# Designing a Minibinder Against a Bacterial BFN Domain, Substitution by Substitution

Target, a BFN domain-containing protein from Bacteria (possibly one domain of it): MSETKLLEVSVQGIALDHDRSHPVVLLKTLEDEEVLPIWIGTAEATAIFTVLAGRSFERPMTHDLLKIIIDVLGARVGRIEITGIQNDTYFARIILNRGEDVFYIDARPSDSIALALRAEAPLFIDKELFDKYKRRVNLGEGEDDIDDGLDDFESNDFDEFEF

Starting binder, a 77-residue minibinder: KKILKEYIFELPDGSYHELIVTYDDEDGKYRTYQFQFNGNGELIKKKRKTFKTKDELDEDIKEFFEIMLDIFLEALQ

Backbone model:
């Protein structure tokens, strides 16, 4: 009757908690306003930000090395799946393709996300998992607020306001 | 108008930055909207840019994340 159903998600952002103890990556589907928070390490958060910024640090990043090794071996990252949680720890798997071969590799969600962004691979999560653990975050201005501001500055290439 | 992407970066004091990326079918242009909120949720800065091409849009998105990365690294100290 019930079967595993996957939802495509993307990284919406990163939050630092009050104590700066652990970064949280926020995953969002296209249609849902709620997000799934996953606690990650600072190294992994840095790796995620680095790829989003299109930058390299002076030292090689581990996830850059992982991508290079996969490429050298003639494989590609086909997709990432976040499939479950046990003892407050999420599990993911990396699906690699090499010709007709498919490989399934268990991994932490943080490493999988950092690799997925570098490989431009789609990221998925189990629907029941997302629905169970999603939460509302403190969201800023929505589409309505943007629409309210657009009429004033449609002709400008650049507008900036401080309050 | 169509929202293509939405990003958020939250700092430990509850302040946050938001980037919204749109494409408007009516004029065929891309836009980025950046919002900055203080720890009480009050908007303190907003910024809009308009781009003709996807490449120009992508460069602005990367610039946003370069700034967020710098802020993130400073917050870890």
């Amino acid at each position: 009757m019930s079967e595993t159903k996957l939802l495509e998600v993307s990284v919406q952002g990163i939050a630092l908690d009050h104590d700066r103890s652990h970064p949280v990556v926020l995953l969002k589907t296209l249609e849902d306003e709620e997000v799934l928070p996953i606690w990650i390490g600072t190294a992994e958060a840095t790796a995620i930000f680095t790829v989003l910024a299109g930058r390299s640090f002076e030292r090689p990043m581990t996830h850059d090395l992982l991508k290079i090794i996969i490429d050298v071996l003639g494989a590609r990252v086909g997709r990432i799946e976040i499939t479950g949680i046990q003892n407050d720890t999420y599990f993911a798997r990396i699906i690699l393709n090499r010709g007709e071969d498919v490989f399934y590799i268990d991994a932490r969600p943080s490493d999988s996300i950092a690799l997925a962004l570098r490989a431009e691979a789609p990221l998925f999560i189990d629907k029941e998992l997302f629905d169970k653990y999603k939460r509302r975050v403190n969201l800023g201005e929505g589409e309505d607020d943007i629409d309210d501001g657009l009429d004033d500055f449609e002709s400008n290439d650049f507008d900036e306001f401080e309050f | 108008k169509k929202i293509l992407k939405e990003y958020i970066f939250e700092l430990p004091d509850g302040s946050y930055h938001e980037l919204i990326v749109t494409y408007d079918d009516e004029d065929g242009k891309y836009r980025t909207y950046q919002f900055q909120f203080n720890g009480n949720g009050e908007l303190i800065k907003k910024k809009r840019k308009t781009f003709k091409t996807k490449d120009e849009l992508d460069e602005d998105i990367k610039e946003f994340f370069e700034i967020m990365l710098d802020i993130f690294l400073e917050a870890l100290q």

Both chains are numbered from their first residue. All structures and outcomes here are computed, predicted from models of the complex and judged at the interface, not measured in a laboratory. Whether any of these designs really binds is unknown.

The site on the target has three main surfaces. One is a strand running from V11 to L16, which offers its backbone for pairing. Beside it lies a greasy helical patch, with F49 at its centre and T42, A45, T46, L52 and A53 around it. The third is the C-terminal tail, D157 to F163, where acidic residues alternate with phenylalanines.

The starting binder meets each of them. Its first strand, around I8 to E10, pairs with the target's Q12, I14 and L16. Its fourth strand, I44 to T50, runs along the tail and is rich in lysine. Its long helix lays F65, M68, L69 and F72 over F49. Each variant below is built on the current lead, meaning the best design so far, and is compared with it.

## The binder's helix over F49, and the strand along the tail

The first variant is I44->D + K47->V + F65->P. In the starting binder, I44 pairs backbone to backbone with the target's F163, K47 lies against F158 and E160, and F65 sits in the helix against F49, L52 and A53. Should these three be adopted, the model expects the target to be held far more weakly, so the starting design remains the current lead. The new residues' contacts can't be read, because the predicted complex is not settled enough to trust. Proline is a poor fit inside a helix, which may contribute, but the three changes came together and none can be singled out.

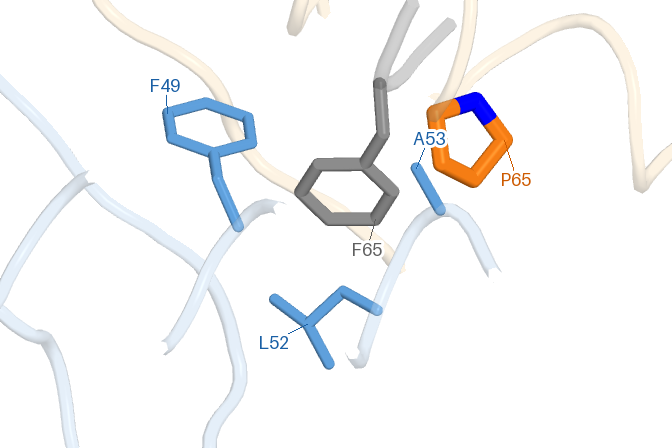
F65->P in close-up, with the old side chain in gray, the new one in orange and the target's F49, L52 and A53 in blue. The close-ups each come from a single predicted structure, whose polar contacts are dashed; only those that persist from model to model count as bonds in the text.

The next variant changes only the helix position: F65->W. The phenylalanine touches F49, L52 and A53. Predicted target affinity versus the current lead is higher, and F65->W is carried forward. W65 keeps all three contacts, while nearby Y7 gains Q12, F9 gains L16 and F72 gains T42. The likely reason is size: tryptophan is a larger aromatic, with more surface to bury against a greasy patch.

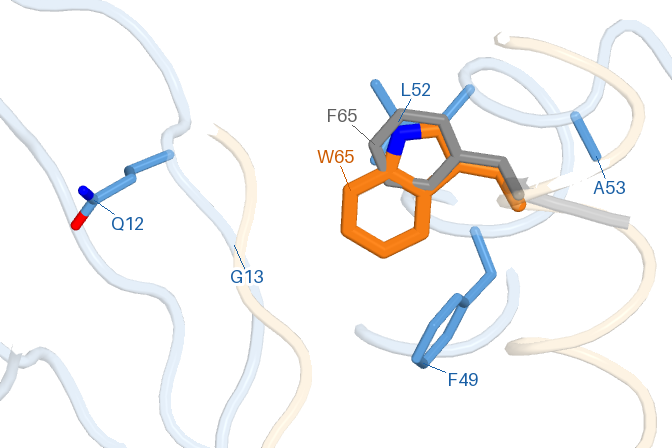
F65->W beside the target's Q12, G13, F49, L52 and A53.

## The first strand, beside I14 and L16

F9->Q swaps an aromatic side chain for a polar one in the binder's first strand. In the current lead, F9 rests against I14, L16 and F49 of the target. As far as binding the target goes, the substitution is predicted to be strongly detrimental, and the lead does not change. Q9 still touches I14 and F49, and its side chain hydrogen-bonds to the backbone of I14, but the contact with L16 goes. So does the backbone pairing that the neighbouring I8 and E10 make with I14. A polar side chain probably suits this greasy spot poorly.

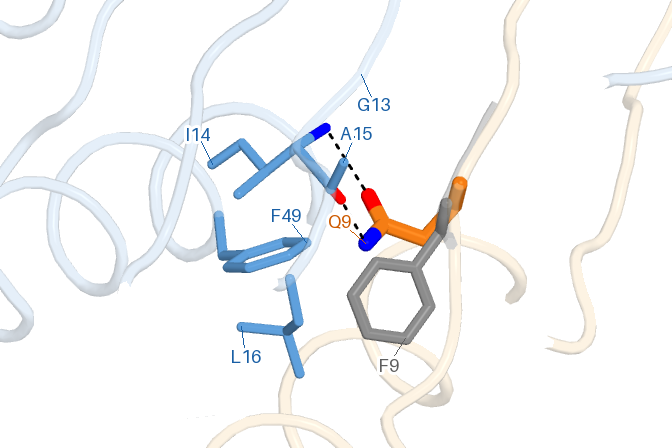
F9->Q near the target's G13, I14, A15, L16 and F49.

## Charged and greasy edges

I3->V + K46->M + D70->E touches three separate places. I3, in the first strand, lies against the target's I146. K46, in the fourth strand, covers F153, F161 and F163 and pairs through its backbone with F161. D70, on the helix, forms a salt bridge with R55. The model suggests that this trio leaves affinity for the target about where it was, and the lead stands. V3 now sits by E143, M46 keeps the F161 pairing and touches L150 and F161, and E70 has no steady contact with the target. The swaps at I3 and D70 keep the character of the side chain, which may be why little changes, though a bundle can hide effects that cancel.

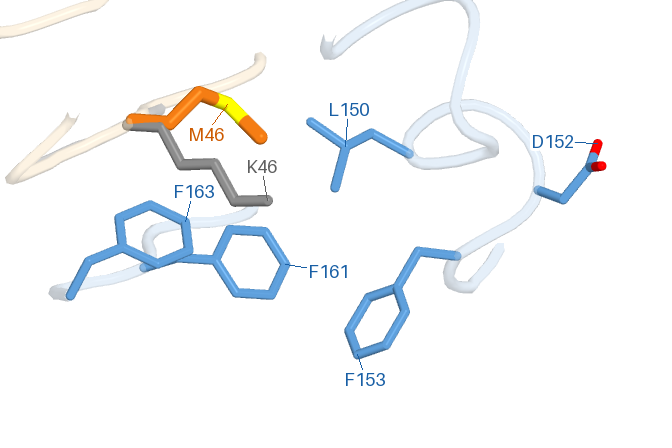
K46->M by the target's L150, D152, F153, F161 and F163.

K1->R trades one positive charge for another at the binder's first residue, where K1 makes a salt bridge with the target's D151. Predicted affinity class: unaltered, so the current lead is kept. R1 reaches both D147 and D151 and also touches L150. The added contacts bring no visible gain. The charge is the same before and after, which may be what matters at this edge.

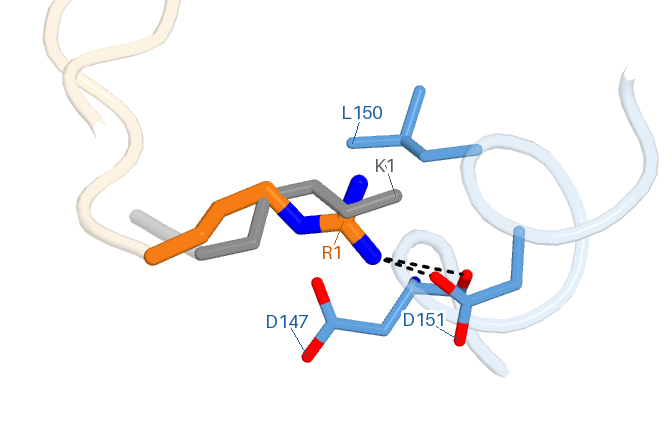
K1->R facing the target's D147, L150 and D151.

## The end of the helix and the middle of the first strand

L76->S lies near the binder's C-terminus, where L76 covers the target's T42. Carrying the serine, the binder is probably weaker than the current lead, by the model's estimate, and the leucine stays. S76 hardly reaches T42. The likely cause is the loss of greasy surface, since serine is both smaller and more polar.

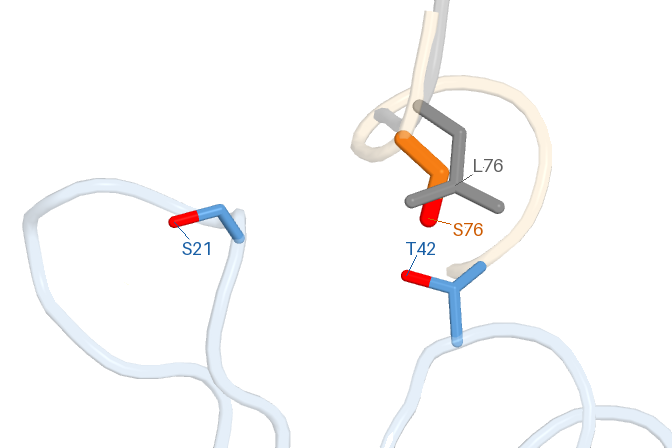
L76->S beside the target's S21 and T42.

E10->I sits in the first strand. E10 pairs backbone to backbone with I14 and L16, and its side chain lies over A15. Should isoleucine be adopted, the target is predicted to be held more tightly, and the variant becomes the current lead. I10 keeps the pairing and the A15 contact and adds L139. A plausible reason is that a greasy side chain suits these greasy neighbours better than a charged one.

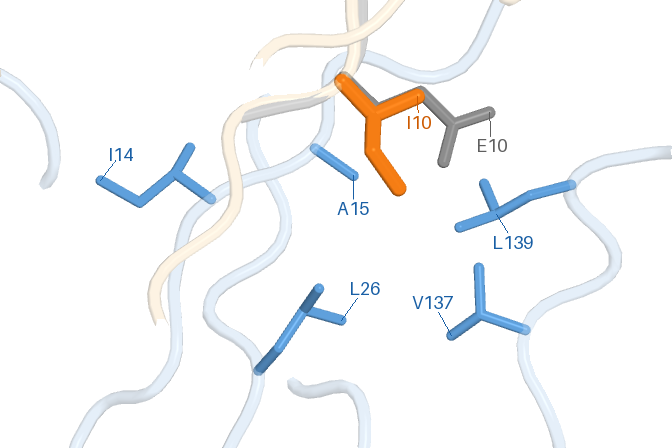
E10->I among the target's I14, A15, L26, V137 and L139.

## Around the target's R55

E66->S + I67->V + L69->F rewrites a stretch of the helix. E66 forms a salt bridge with R55, I67 has no steady contact with the target, and L69 touches F49 and R55. Predicted target affinity versus the current lead is higher, and all three substitutions are carried forward. S66 now hydrogen-bonds to R55 through both its backbone and its side chain, V67 still touches nothing steadily, and F69 reaches T46, F49, T50 and R55. The wider greasy contact of F69 may help, but nothing here separates it from the change at 66.

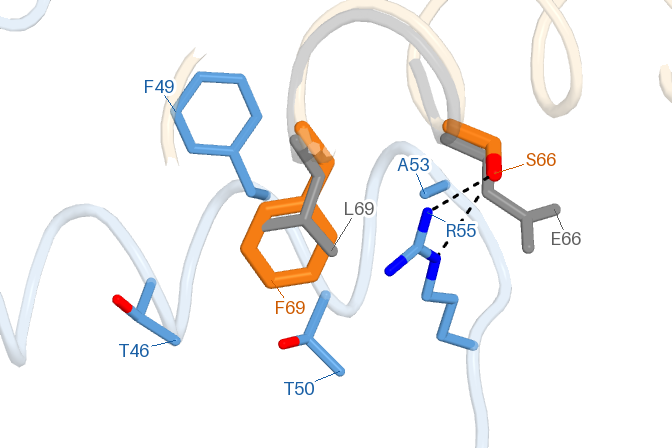
L69->F and E66->S near the target's T46, F49, T50, A53 and R55.

## First strand and fourth strand together

E6->D + F9->Q + K46->F spans two strands. E6 has only slight contact with Q12 and I146, F9 again covers I14, L16 and F49, and K46 touches F153 and F161 while pairing with F161. As far as binding goes, the combination is predicted to be detrimental, and the lead is unchanged. D6 makes a backbone hydrogen bond to Q12 but places its negative charge near D147. Q9 loses L16 again, while F46 keeps the contacts K46 had. The polar residue at 9 is a reasonable suspect, since the same swap looked harmful alone on an earlier lead, but the bundle doesn't prove it.

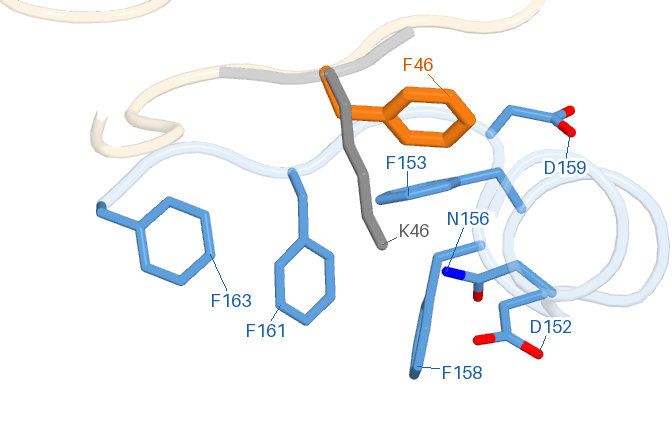
K46->F by the target's D152, F153, N156, F158, D159, F161 and F163.

K1->E + E6->A + G41->E changes three residues at the margins. In the current lead, K1 has only a slight contact with L150, E6 only slight ones with Q12 and I146, and G41, in a loop, only slight ones with L139, E141 and G142. The model suggests that this set leaves affinity roughly where it was, so the lead holds. E1 has no steady contact, A6 just reaches Q12, and E41 just reaches N138. Residues that touch so little probably have little to lose.

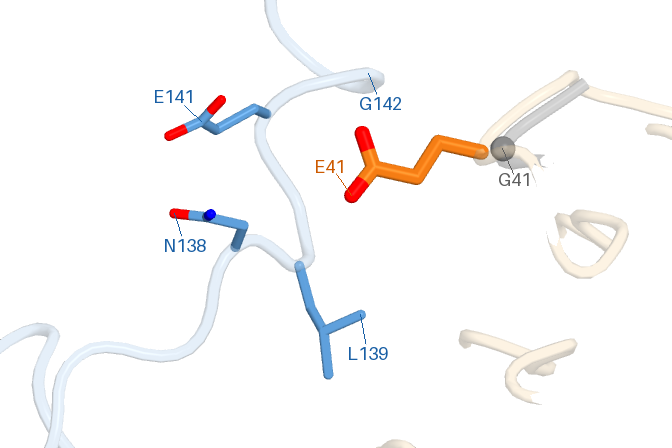
G41->E near the target's N138, L139, E141 and G142.

## The fourth strand against the tail

R48->L removes a positive charge from a busy spot. R48 forms a salt bridge and a backbone pairing with D159, its side chain hydrogen-bonds to the backbone of F153 and N156, and it also lies against F153. Predicted affinity class: unaltered, and the current lead keeps its arginine. L48 retains F153 and gains D157, but the polar contacts are gone. The contacts alone don't explain why so much can be lost without a predicted cost.

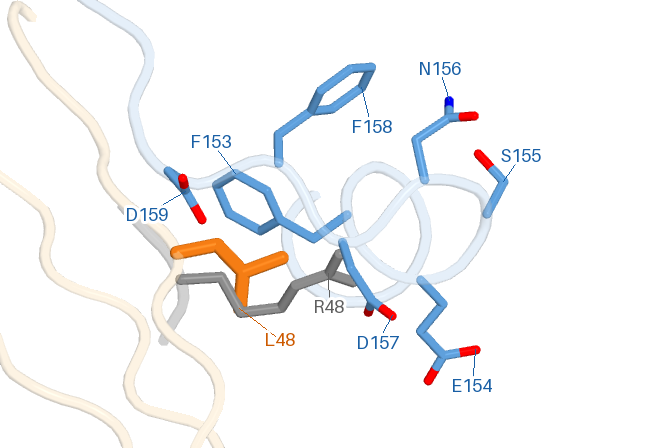
R48->L among the target's F153, E154, S155, N156, D157, F158 and D159.

## F9 and the helix face

K1->M + F9->L + S66->E combines three positions seen before. K1 only grazes L150, F9 covers I14, L16 and F49, and S66 hydrogen-bonds to R55. Carrying all three, the binder is probably weaker than the current lead, in the model's view, and they are dropped. M1 touches I146, L9 keeps I14 and F49 but loses L16, and E66 regains a salt bridge with R55 and touches A53. Replacing an aromatic ring with a smaller side chain at 9 may contribute, though the three effects can't be separated.

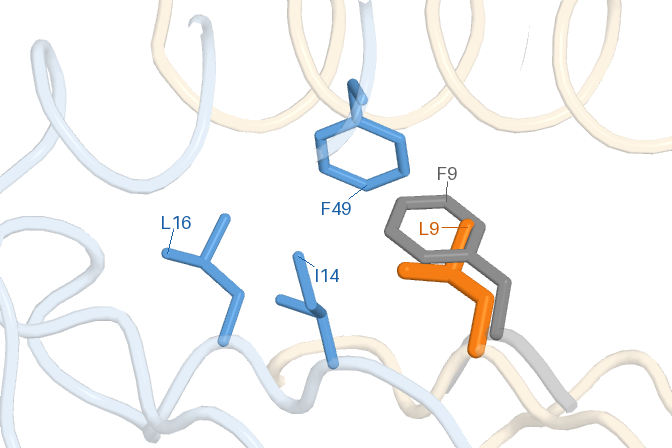
F9->L beside the target's I14, L16 and F49.

F69->M tests one helix position by itself. F69 touches T46, F49, T50 and R55. Should methionine be adopted, the target is predicted to be held about equally tightly, and the lead retains phenylalanine. M69 keeps F49, T50 and R55 and gives up T46. Methionine is also large and greasy, which probably explains the tie.

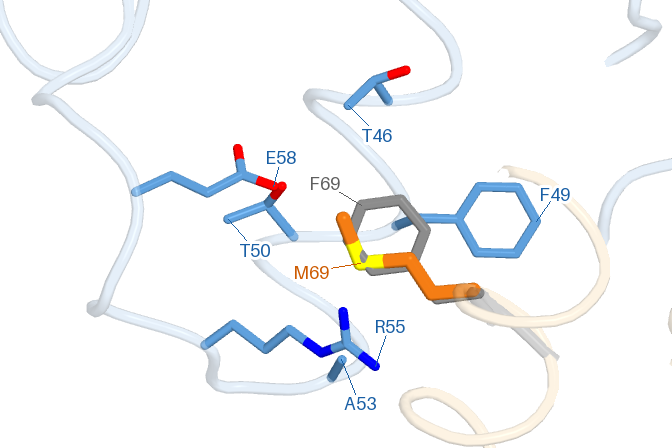
F69->M near the target's T46, F49, T50, A53, R55 and E58.

W65->Y exchanges one aromatic for another where W65 covers G13, F49, L52 and A53. Predicted target affinity versus the current lead is lower, and tryptophan stays. Y65 keeps only L52 and A53. Tyrosine is smaller and carries a polar hydroxyl, so it probably buries less greasy surface here.

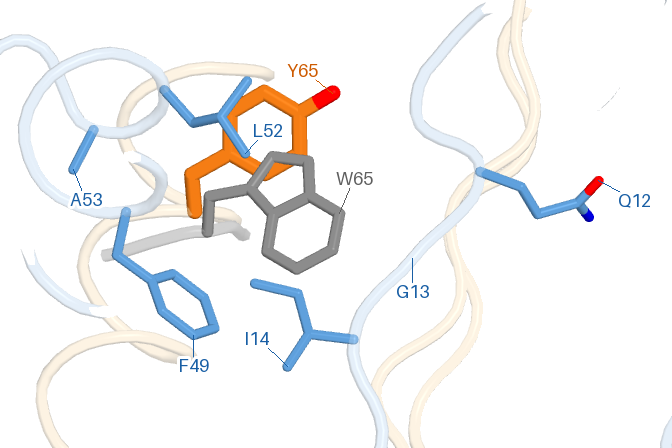
W65->Y by the target's Q12, G13, I14, F49, L52 and A53.

## The loop after the first strand, and F9

P12->S lies in a loop, where P12 touches L16, D17, H18 and R20 and makes a backbone hydrogen bond to H18. As far as binding goes, the substitution is predicted to be neutral, and the lead is unchanged. S12 keeps L16 and H18 but loses the other contacts, including the hydrogen bond. The contacts don't show why that loss goes unpunished.

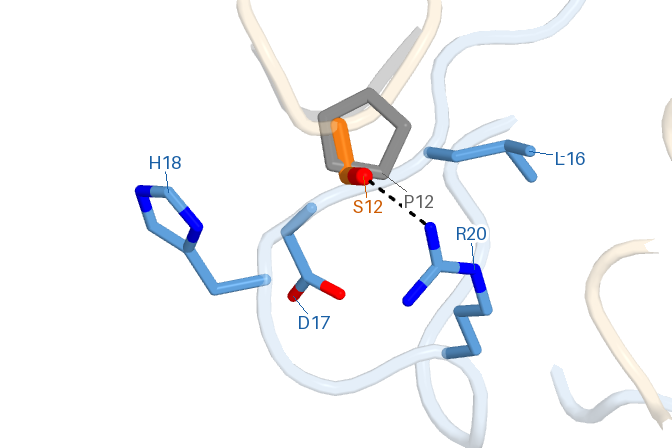
P12->S beside the target's L16, D17, H18 and R20.

F9->Y adds a hydroxyl to the ring that covers I14, L16 and F49. The model suggests that affinity stays about where it was, so the current lead keeps F9. Y9 holds I14 and F49 but not L16. Keeping the aromatic ring probably preserves most of what this position offers.

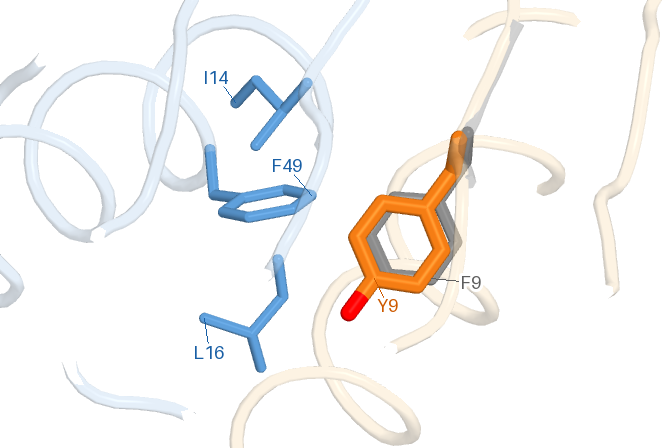
F9->Y near the target's I14, L16 and F49.

## The final design

The best design overall is the current lead as it now stands, carrying E10->I, F65->W, E66->S, I67->V and L69->F: KKILKEYIFILPDGSYHELIVTYDDEDGKYRTYQFQFNGNGELIKKKRKTFKTKDELDEDIKEFWSVMFDIFLEALQ

It is predicted to bind far more strongly than the starting binder, and its modelled interface is confident. The first strand still pairs with Q12, I14 and L16, the fourth strand still follows the tail, and the helix covers F49 with W65, F69 and F72.

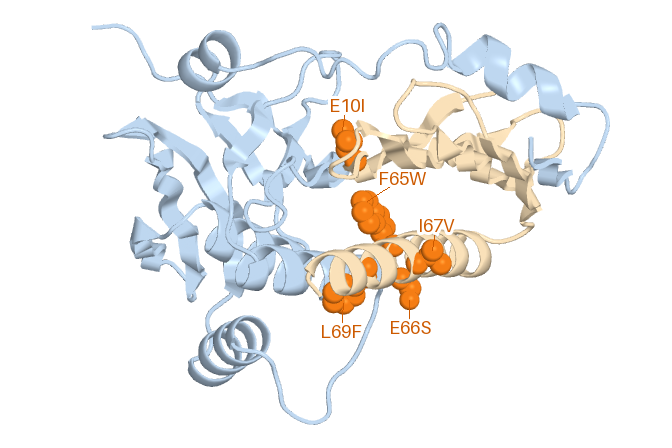
The whole final complex, with the target in pale blue, the binder in pale orange and the side chains that differ from the start as orange spheres.

## What this target wants from a binder

The predictions favor a binder that covers F49 and its neighbours with large, greasy side chains. Position 65 matters most clearly: tryptophan is preferred over both phenylalanine and tyrosine. Position 9 calls for an aromatic, with phenylalanine and tyrosine about equal. Glutamine there is strongly disfavored, and leucine appears only in a weaker bundle. At 76, leucine is favored over serine.

In the middle of the first strand, position 10 does better with isoleucine than with glutamate, beside A15 and L139. At 69, phenylalanine and methionine come out level. Serine at 66 arrives with a gain and glutamate returns with a loss, but both times in company, so that preference stays tentative.

Other positions are forgiving. Arginine or leucine serves at 48, proline or serine at 12, and lysine or arginine at 1. Lysines along the acidic tail make sense as charge partners, but K45, which forms a salt bridge with E160, is never varied, so its value is untested.

What to avoid, on these predictions, is a polar side chain at 9 or 76, or a smaller aromatic in place of W65. Proline at 65 and aspartate at 44 also deserve caution, although they were only tried together. A contact lost on paper is not always a predicted loss of affinity, as positions 12 and 48 show.